# Antibody Fv variants against an Actinomycetota transcriptional repressor

The target was a transcriptional repressor from Actinomycetota: MSLDLLEDRLREHGYRVTTQRRAVFDAVAGLGHGTHEEILRHAQTVDASLNLSTVYRNLEVLEEIGLVRHAHLGHGSPTYHLADHHRHLHLVCSKCKEVLEVSVDTANPLVDELKTSHGFAVDIDHFAIQGLCSKCQS

The starting Fv, numbered sequentially along each chain, was: VH: EVQLVESGGGLVQPGGSLKLSCAASGFTFSDHNINWVRQAPGKGLEWVARIISKDDDSDTYYADSVKDRFTISRDDSKNTAYLQMNNLKTEDTAVYYCARFGDSGGGGFAYWGQGTLVTVSS VL: QTVVTQEPSLTVSPGGTVTLTCGSSTGAVTEANSANWVQQKPGQAPRGLIGSISYRFSGTPARFSGSLLGGKAALTLSGVQPEDEAEYYCLLTVGSLKVFGGGTKLTVL

This is the structural model for those sequences.
């Protein structure tokens, strides 16, 4: 997502373009998926004075204007990602906590079976699978 | 717990004025945008006004239907937003709701007050 | 002036599936519009259901799901219950303004 899009979207929605807000956005983009604390640590490399409350406030703005979304990947705090980073199935290792992203199409046989056999509509955007990665199995 | 409580509604004649209050609790008020939404009897929801957080200079935005007649404001020291309504018309008759954006910051009106009724009639 | 359009009314049988749509007069609904959905039952204050297109707020039953579909925002109810009979409003963010649709009255028969 380009730098021009962030500034244009902020101004269109009546928000100021600030160094802190840019740092939070860039942190989300660089992490792929980040909790508030991960975003804070990443953004503090740009502005060491950032605090967690500033991260929360800026994420609210970024979500309102459609640049960022959050998800629950099965462990405590929600994680944040760019809005166009959706449409991936997340595999979460229960041991090392590594997140693997695979095509949402990998889930199609399961989603179809749950729909046809049980009348259940899976919410793929809030769906994560817990398991063990290959490293943690050996 | 997030709570929003509207007050100040009542009966007023056309051309009159009224000031609504939205008392907030359970969150850091100065960090959030506050919106007014109204619903005329038997009608749908209509967004009225928004005031942005202190960090974005508390900028204000209005629906065309109320622009130049209504003024939204906030007093962060009192955790309260206001809607000053001037030159009221019968079509301003509605229940007025105060709403805050988000659940943990997500996009949308997750938190609503119970509303205060404004009746504009002669 | 952007007009947000919803079906005025829809009917669904208990246990059925229904999709409500939300279109914009100015073009396709996108992530930038941050579509959200509000439920209102007679005599009650509105209740937020879905934000940021697809995020279910706390307390929103799993049978509700939000998406973008064919250039519109969509609210899909799967396994509809009698208590889902209500009016449903879509809200779009358009620049610095917020615009509600006219609402869809959902009847469960």
């Amino acid at each position: 997502m380009s730098l021009d899009l962030l500034e244009d979207r902020l101004r269109e929605h009546g928000y100021r373009v600030t160094t802190q807000r840019r740092a939070v956005f860039d942190a989300v983009a660089g992490l792929g998926h980040g909790t508030h604390e991960e975003i804070l640590r990443h953004a503090q490399t740009v502005d060491a004075s950032l605090n967690l409350s500033t991260v929360y406030r800026n994420l609210e703005v970024l979500e309102e204007i459609g640049l960022v979304r959050h998800a629950h990947l099965g462990h405590g705090s929600p994680t944040y990602h760019l809005a166009d980073h959706h449409r991936h199935l997340h595999l979460v290792c229960s041991k090392c906590k590594e997140v693997l992203e695979v095509s949402v199409d990998t889930a199609n046989p399961l989603v179809d079976e749950l729909k046809t056999s049980h009348g259940f509509a899976v919410d793929i955007d809030h769906f994560a699978i817990q398991g063990l990665c290959s490293k943690c199995q050996s | 717990e997030v709570q929003l409580v509207e007050s100040g509604g009542g009966l007023v004649q056309p051309g009159g004025s009224l000031k609504l209050s939205c008392a907030a609790s359970g969150f850091t008020f100065s960090d959030h945008n506050i919106n007014w939404v109204r619903q005329a009897p038997g009608k749908g929801l209509e967004w009225v006004a928004r005031i942005i957080s202190k960090d974005d200079d508390s900028d204000t935005y209005y629906a065309d239907s109320v622009k130049d007649r209504f003024t939204i404001s906030r007093d962060d020291s009192k955790n309260t937003a206001y809607l000053q309504m001037n030159n009221l018309k019968t079509e301003d008759t509605a229940v007025y709701y105060c709403a805050r954006f988000g659940d943990s910051g997500g996009g949308g009106f997750a938190y609503w007050g119970q509303g205060t009724l404004v009746t504009v009639s002669s | 002036q952007t007009v947000v359009t919803q079906e005025p009314s829809l009917t669904v049988s208990p246990g059925g599936t229904v999709t409500l749509t939300c279109g914009s007069s100015t073009g396709a609904v996108t992530e930038a519009n941050s579509a959200n959905w509000v439920q209102q039952k007679p005599g009650q204050a509105p209740r937020g259901l879905i934000g940021s297109i697809s995020y279910r707020f706390s307390g929103t039953p799993a049978r509700f799901s939000g998406s973008l579909l064919g250039g519109k925002a969509a609210l899909t109810l799967s396994g509809v219950q009698p208590e889902d009979e209500a009016e449903y409003y879509c809200l779009l963010t358009v620049g610095s303004l917020k615009v509600f649709g006219g609402g869809t009255k959902l009847t469960v028969l």

All structures and binding outcomes here came from computational prediction, not measurement.

## Trial 1: heavy-chain D56T

Heavy-chain D56T was predicted to weaken binding greatly. In CDR-H2, Asp56 had rested against target Tyr15, hydrogen-bonded to the Arg16 backbone and formed a salt bridge with Arg21. The variant could not be placed reliably, perhaps because neutral threonine could not replace that carboxylate.

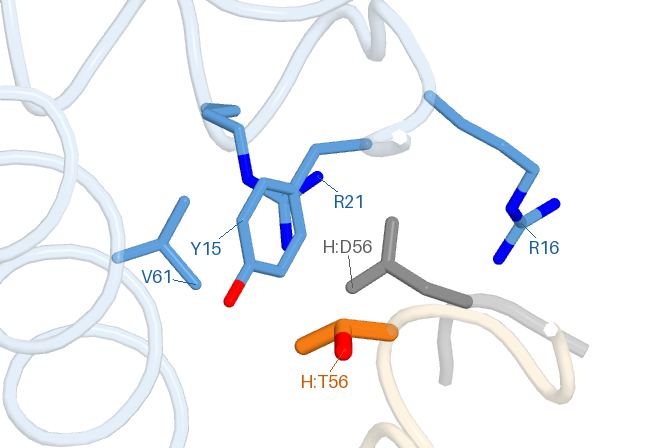
Heavy-chain D56T on the earlier pose near target Tyr15, Arg16 and Arg21, with the old side chain gray, the new orange and target residues blue. Each close-up shows one of several predicted models, with close polar atoms joined by dashes; the description keeps to bonds found in a majority of the models.

## Trial 2: heavy-chain D56Y and D57E

Pairing heavy-chain D56Y with D57E brought a large predicted loss. Asp57 had formed a salt bridge with target Arg16, and glutamate kept its charge. Losing Asp56 therefore seemed the likelier cause, although no dependable model of the complex emerged.

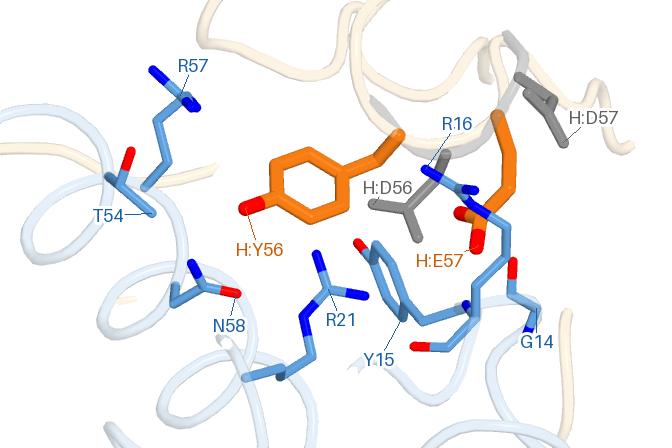
Heavy-chain D56Y and D57E on the earlier pose, near target Tyr15, Arg16 and Arg21.

## Trial 3: heavy-chain G107P and light-chain S34N

With heavy-chain G107P and light-chain S34N, the Fv was predicted to bind more tightly, and it became the working design. In CDR-H3, Gly107 had only grazed target Glu63, whereas proline lay against the helical residues Glu60, Glu63 and Glu64. In CDR-L1, Asn34 packed against target Glu64, which serine had scarcely reached.

Light-chain Ser52 also gained a hydrogen bond to target Glu63. The closer fit apparently outweighed losses that included the hydrogen bond from heavy-chain His32 to target Glu60 and the salt bridge from light-chain Glu31 to target Arg69. Neither replacement could be credited alone.

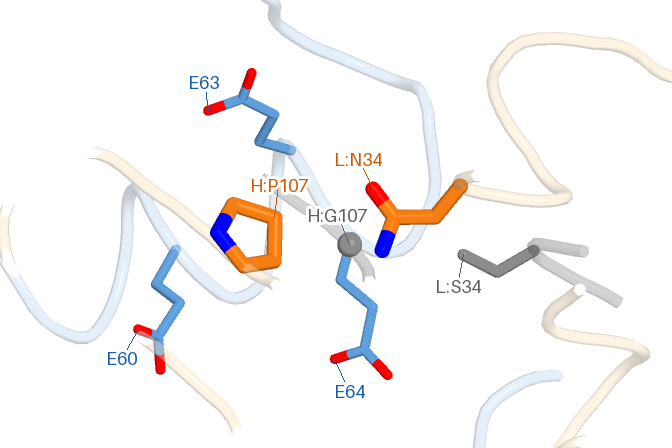
Heavy-chain G107P and light-chain S34N beside target Glu60, Glu63 and Glu64.

## Trial 4: heavy-chain N33D and R50K

The predicted effect of heavy-chain N33D with R50K was strongly negative. Asn33 in CDR-H1 and Arg50 in CDR-H2 had both hydrogen-bonded to target Tyr15, and Arg50 had also engaged the target's His13 backbone and Glu64 carboxylate. An added acid near Glu64 may have been repelled, but the variant's placement was uncertain.

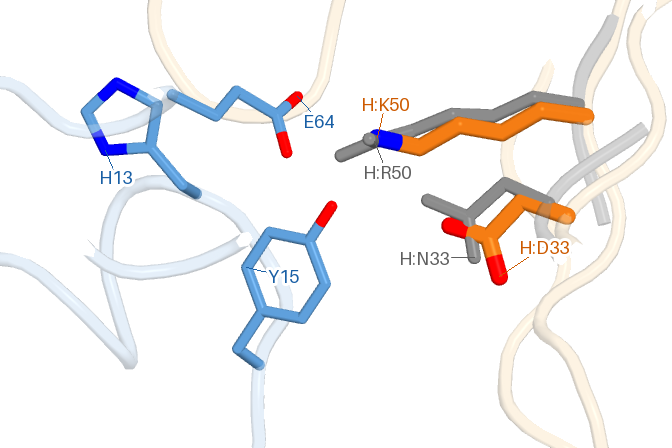
Heavy-chain N33D and R50K on the earlier pose, with target His13, Tyr15 and Glu64.

## Trial 5: heavy-chain I52W

Heavy-chain I52W, in CDR-H2, was predicted to be harmful. Tryptophan lay against target Tyr15 as isoleucine had, but heavy-chain Arg50 lost its hydrogen bond to the target's His13 backbone, and light-chain Ser96 lost its hold on target Glu12 and His13. The bulky ring probably displaced these neighbours.

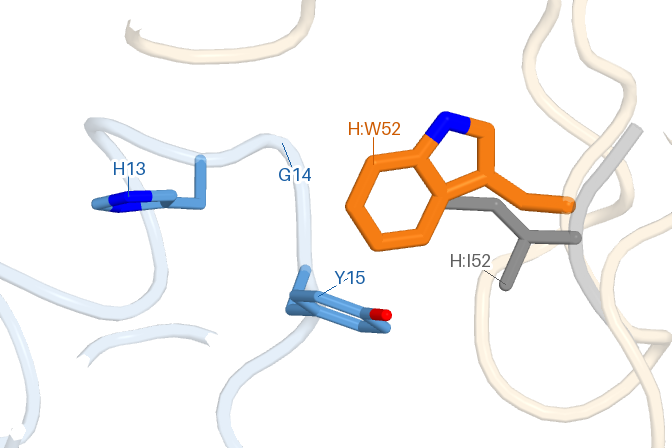
Heavy-chain I52W beside target His13, Gly14 and Tyr15.

## Trial 6: light-chain A28S

Light-chain A28S was predicted to be harmless but no improvement, and was not kept. Neither residue at this CDR-L1 position touched the target consistently. Nearby, light-chain Glu31 regained contact with target Ala83 without evident benefit.

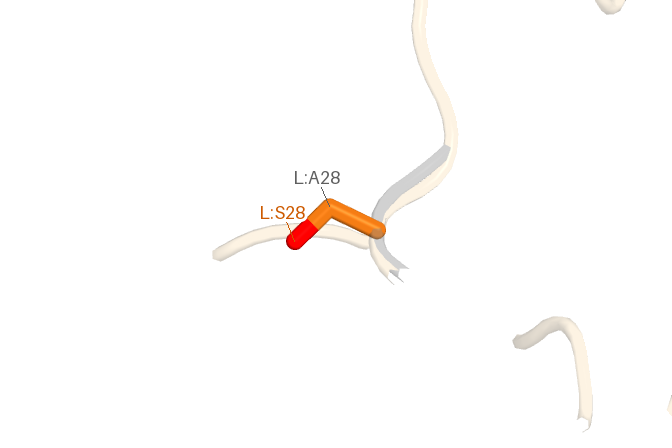
Light-chain A28S, with the old binder on the new pose and no target residue close enough to draw.

## Trial 7: heavy-chain P107N

A large predicted loss followed heavy-chain P107N. Asparagine hydrogen-bonded to the backbone of target Glu60 and still met Glu64, but gave up proline's packing against Glu60 and Glu63. This single replacement suggested that the ring's fit, or its stiffening of the loop, mattered more than an added hydrogen bond.

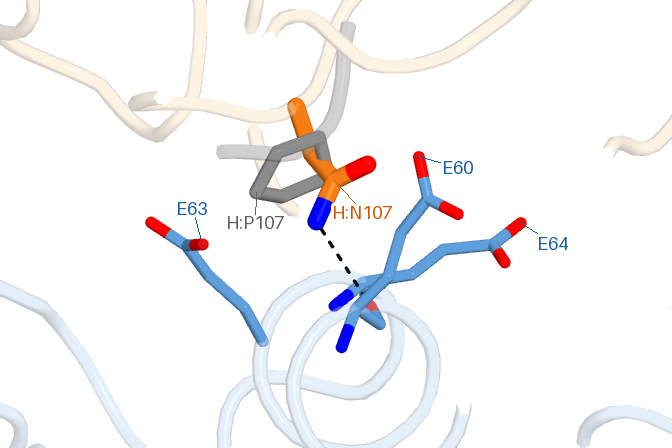
Heavy-chain P107N near target Glu60, Glu63 and Glu64, with the old binder on the new pose.

## Trial 8: heavy-chain D56W and light-chain K98T

The variant carrying heavy-chain D56W and light-chain K98T was predicted to bind far more weakly. It removed the charges behind the salt bridges from Asp56 to target Arg21 and from Lys98, in CDR-L3, to target Glu64. Either loss could have explained why it found no convincing binding position.

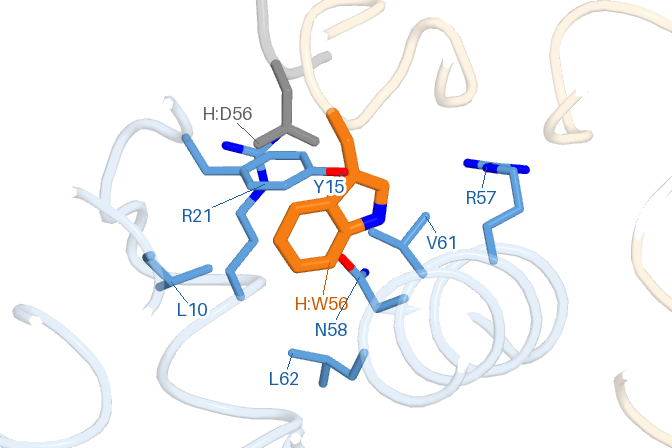
Heavy-chain D56W among target Tyr15, Arg21, Arg57 and Val61.

## Trial 9: heavy-chain D31T and P107G, light-chain N34Y

Together, heavy-chain D31T and P107G and light-chain N34Y were predicted to be very harmful. Asp31, in CDR-H1, had only brushed target Arg57, while Pro107 and Asn34 had both pressed against Glu64. Removing the proline or crowding the helix with tyrosine were plausible causes, though the model was too uncertain to tell.

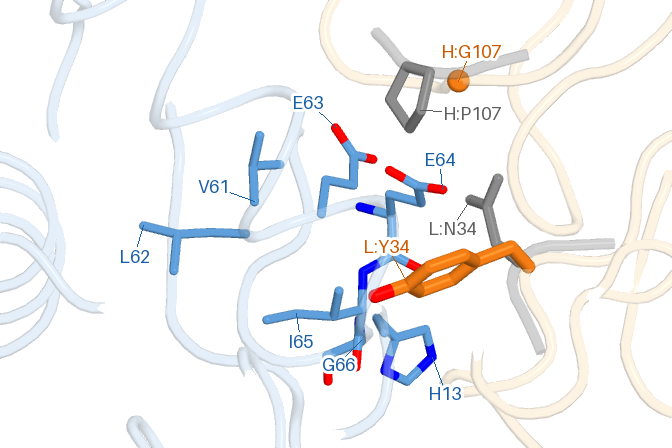
Light-chain N34Y and heavy-chain P107G on the earlier pose, near target Glu63, Glu64 and Ile65.

## Trial 10: heavy-chain I52L

Heavy-chain I52L gave a predicted gain and entered the working design. Both isomers packed against target Tyr15, so the contacts did not explain the difference. Given the tryptophan result, the site seemed to suit a medium-sized hydrophobic side chain, with leucine's branching perhaps fitting better.

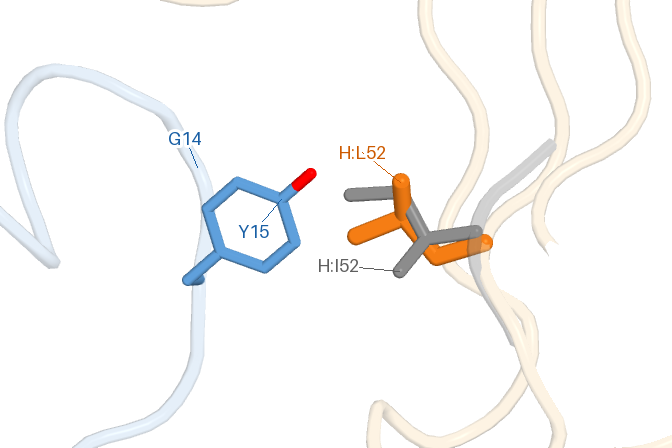
Heavy-chain I52L beside target Gly14 and Tyr15.

## Trial 11: light-chain S54R and S96M

Light-chain S54R with S96M had a negative predicted effect. In CDR-L2, Ser54 had hydrogen-bonded to target Arg69; arginine formed a salt bridge with target Asp125 but put a like charge beside Arg69. Light-chain Ser52 and Ile53 lost contacts with Arg69, although light-chain Glu31 regained its salt bridge there.

In CDR-L3, Met96 settled against target His13 and Gly14, which serine had only skimmed. Disruption around Arg69 seemed the likelier cause, but was not isolated.

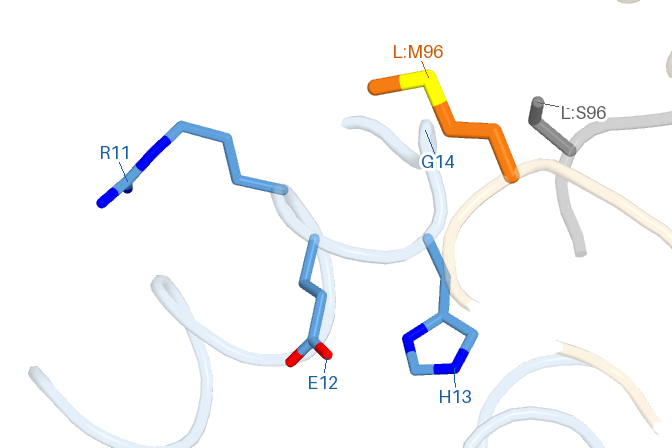
Light-chain S96M near target Glu12, His13 and Gly14.

## Trial 12: heavy-chain R50I and light-chain G95I

The predicted effect of heavy-chain R50I with light-chain G95I was neutral, and the working design stayed as it was. Ile50 made no lasting contact, giving up arginine's bonds to target Glu64 and the His13 backbone. In CDR-L3, Ile95 packed against target Glu12, which glycine had hardly touched. Either the changes offset each other or Arg50 mattered less than its contacts implied.

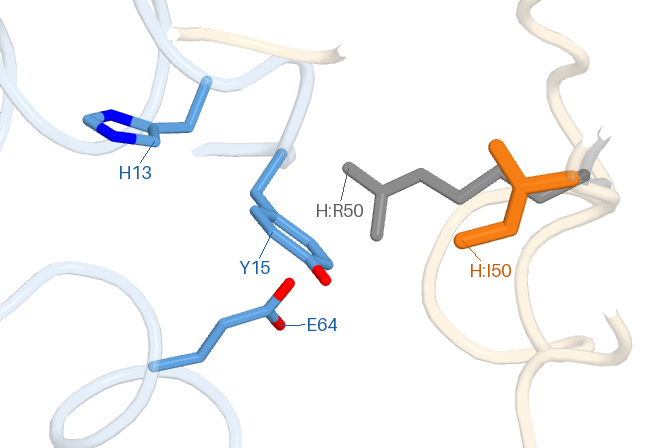
Heavy-chain R50I with target His13, Tyr15 and Glu64.

## Trial 13: light-chain N34H, I53Q and G95N

Combining light-chain N34H, I53Q and G95N was predicted to weaken binding sharply. Asn34 had rested on target Glu64 and Ile53 on Arg69, while Gly95 had lain at the edge of Glu12 and His13. No trustworthy structure was available to apportion the loss, though, as in trial 9, a ring at position 34 may have fitted poorly.

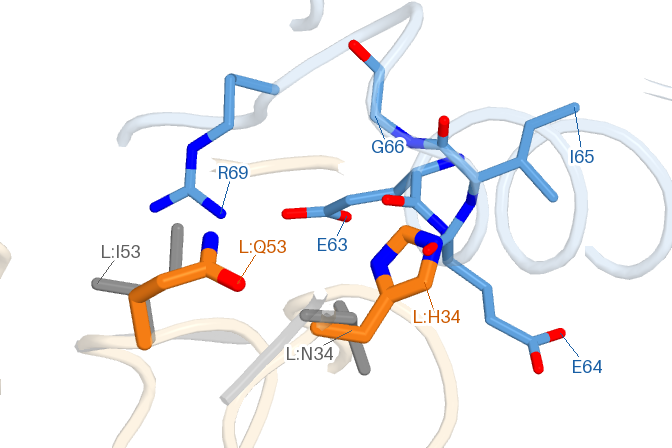
Light-chain N34H and I53Q on the earlier pose, near target Glu63, Glu64 and Arg69.

## Trial 14: heavy-chain P107D and light-chain A32G

Heavy-chain P107D with light-chain A32G produced a large predicted loss. In CDR-L1, Ala32 had touched target Arg9 and hydrogen-bonded through its backbone to His13. Aspartate was probably repelled by the target glutamates that had surrounded proline, and glycine may have loosened its own loop. The complex could not be modelled well enough to check either idea.

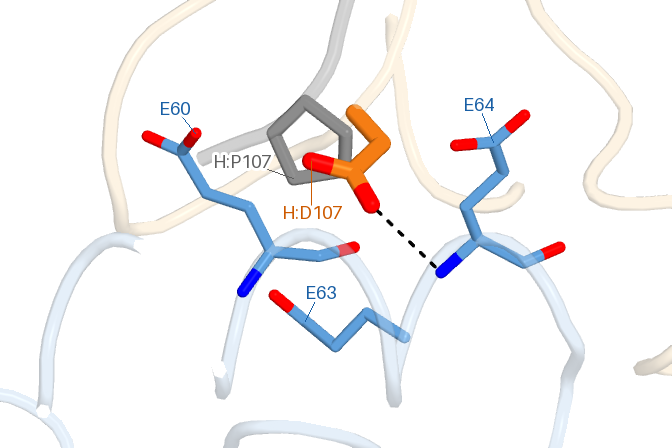
Heavy-chain P107D facing target Glu60, Glu63 and Glu64.

## Trial 15: heavy-chain D55Y and D59S, light-chain S96A

Heavy-chain D55Y and D59S with light-chain S96A were predicted to strengthen binding, and all were kept. In CDR-H2, Tyr55 exchanged aspartate's salt bridge with target Arg57 for packing against it, and its backbone hydrogen-bonded to Arg16. Ser59 gave up a salt bridge with target Arg16, and heavy-chain Asp57 lost its packing there. Ala96 sat against target His13, where serine's contact had been marginal.

Aromatic rings often pack well against arginine, and better packing may have outweighed the lost charge pairs, but the individual contributions remained unknown.

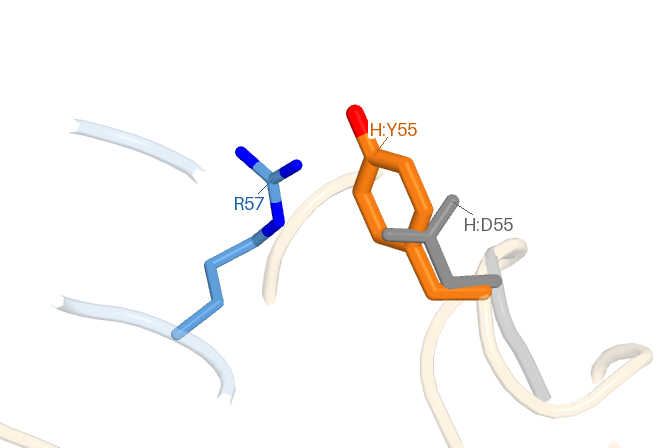
Heavy-chain D55Y beside target Arg57, with the old binder on the new pose.

## The best design

The best design carried heavy-chain I52L, D55Y, D59S and G107P with light-chain S34N and S96A. It was predicted to bind far more tightly than the start, and its interface was modelled with confidence.

Its sequence was: VH: EVQLVESGGGLVQPGGSLKLSCAASGFTFSDHNINWVRQAPGKGLEWVARILSKYDDSSTYYADSVKDRFTISRDDSKNTAYLQMNNLKTEDTAVYYCARFGDSGGPGFAYWGQGTLVTVSS VL: QTVVTQEPSLTVSPGGTVTLTCGSSTGAVTEANNANWVQQKPGQAPRGLIGSISYRFSGTPARFSGSLLGGKAALTLSGVQPEDEAEYYCLLTVGALKVFGGGTKLTVL

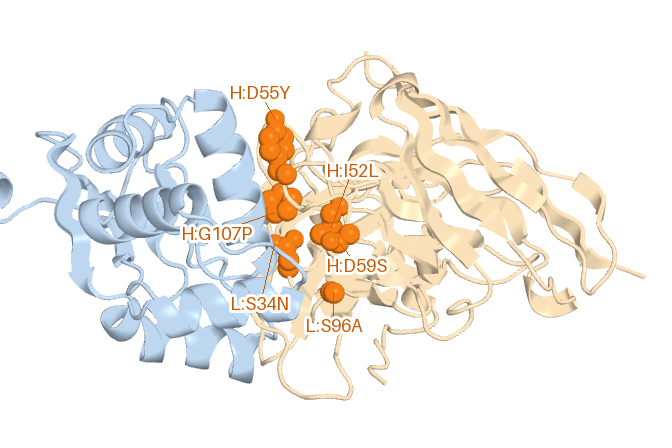
The final complex, with the target pale blue, the binder pale orange and side chains that differ from the start as orange spheres.

## What the target wanted from a binder

Around target Tyr15, Arg16 and Arg21, the predictions favoured a short acid at heavy-chain position 56, where every variant lacking aspartate fared much worse, and leucine at heavy-chain position 52. Heavy-chain Asn33 and Asp57 added polar contacts, and heavy-chain Tyr55 lay against target Arg57.

Along the target's acidic helix, they favoured compact packing from heavy-chain Pro107 and light-chain Asn34, with heavy-chain Phe101 and positively charged light-chain Lys98 meeting Glu64. Target Arg69 was held by light-chain Ser52, Ile53 and Ser54, small polar residues flanking a hydrophobic one.

Single replacements argued against threonine at heavy-chain position 56, tryptophan at 52 and asparagine at 107. More tentatively, the combined replacements argued against rings at light-chain position 34, acids facing the target's glutamates and positive charge beside its Arg69.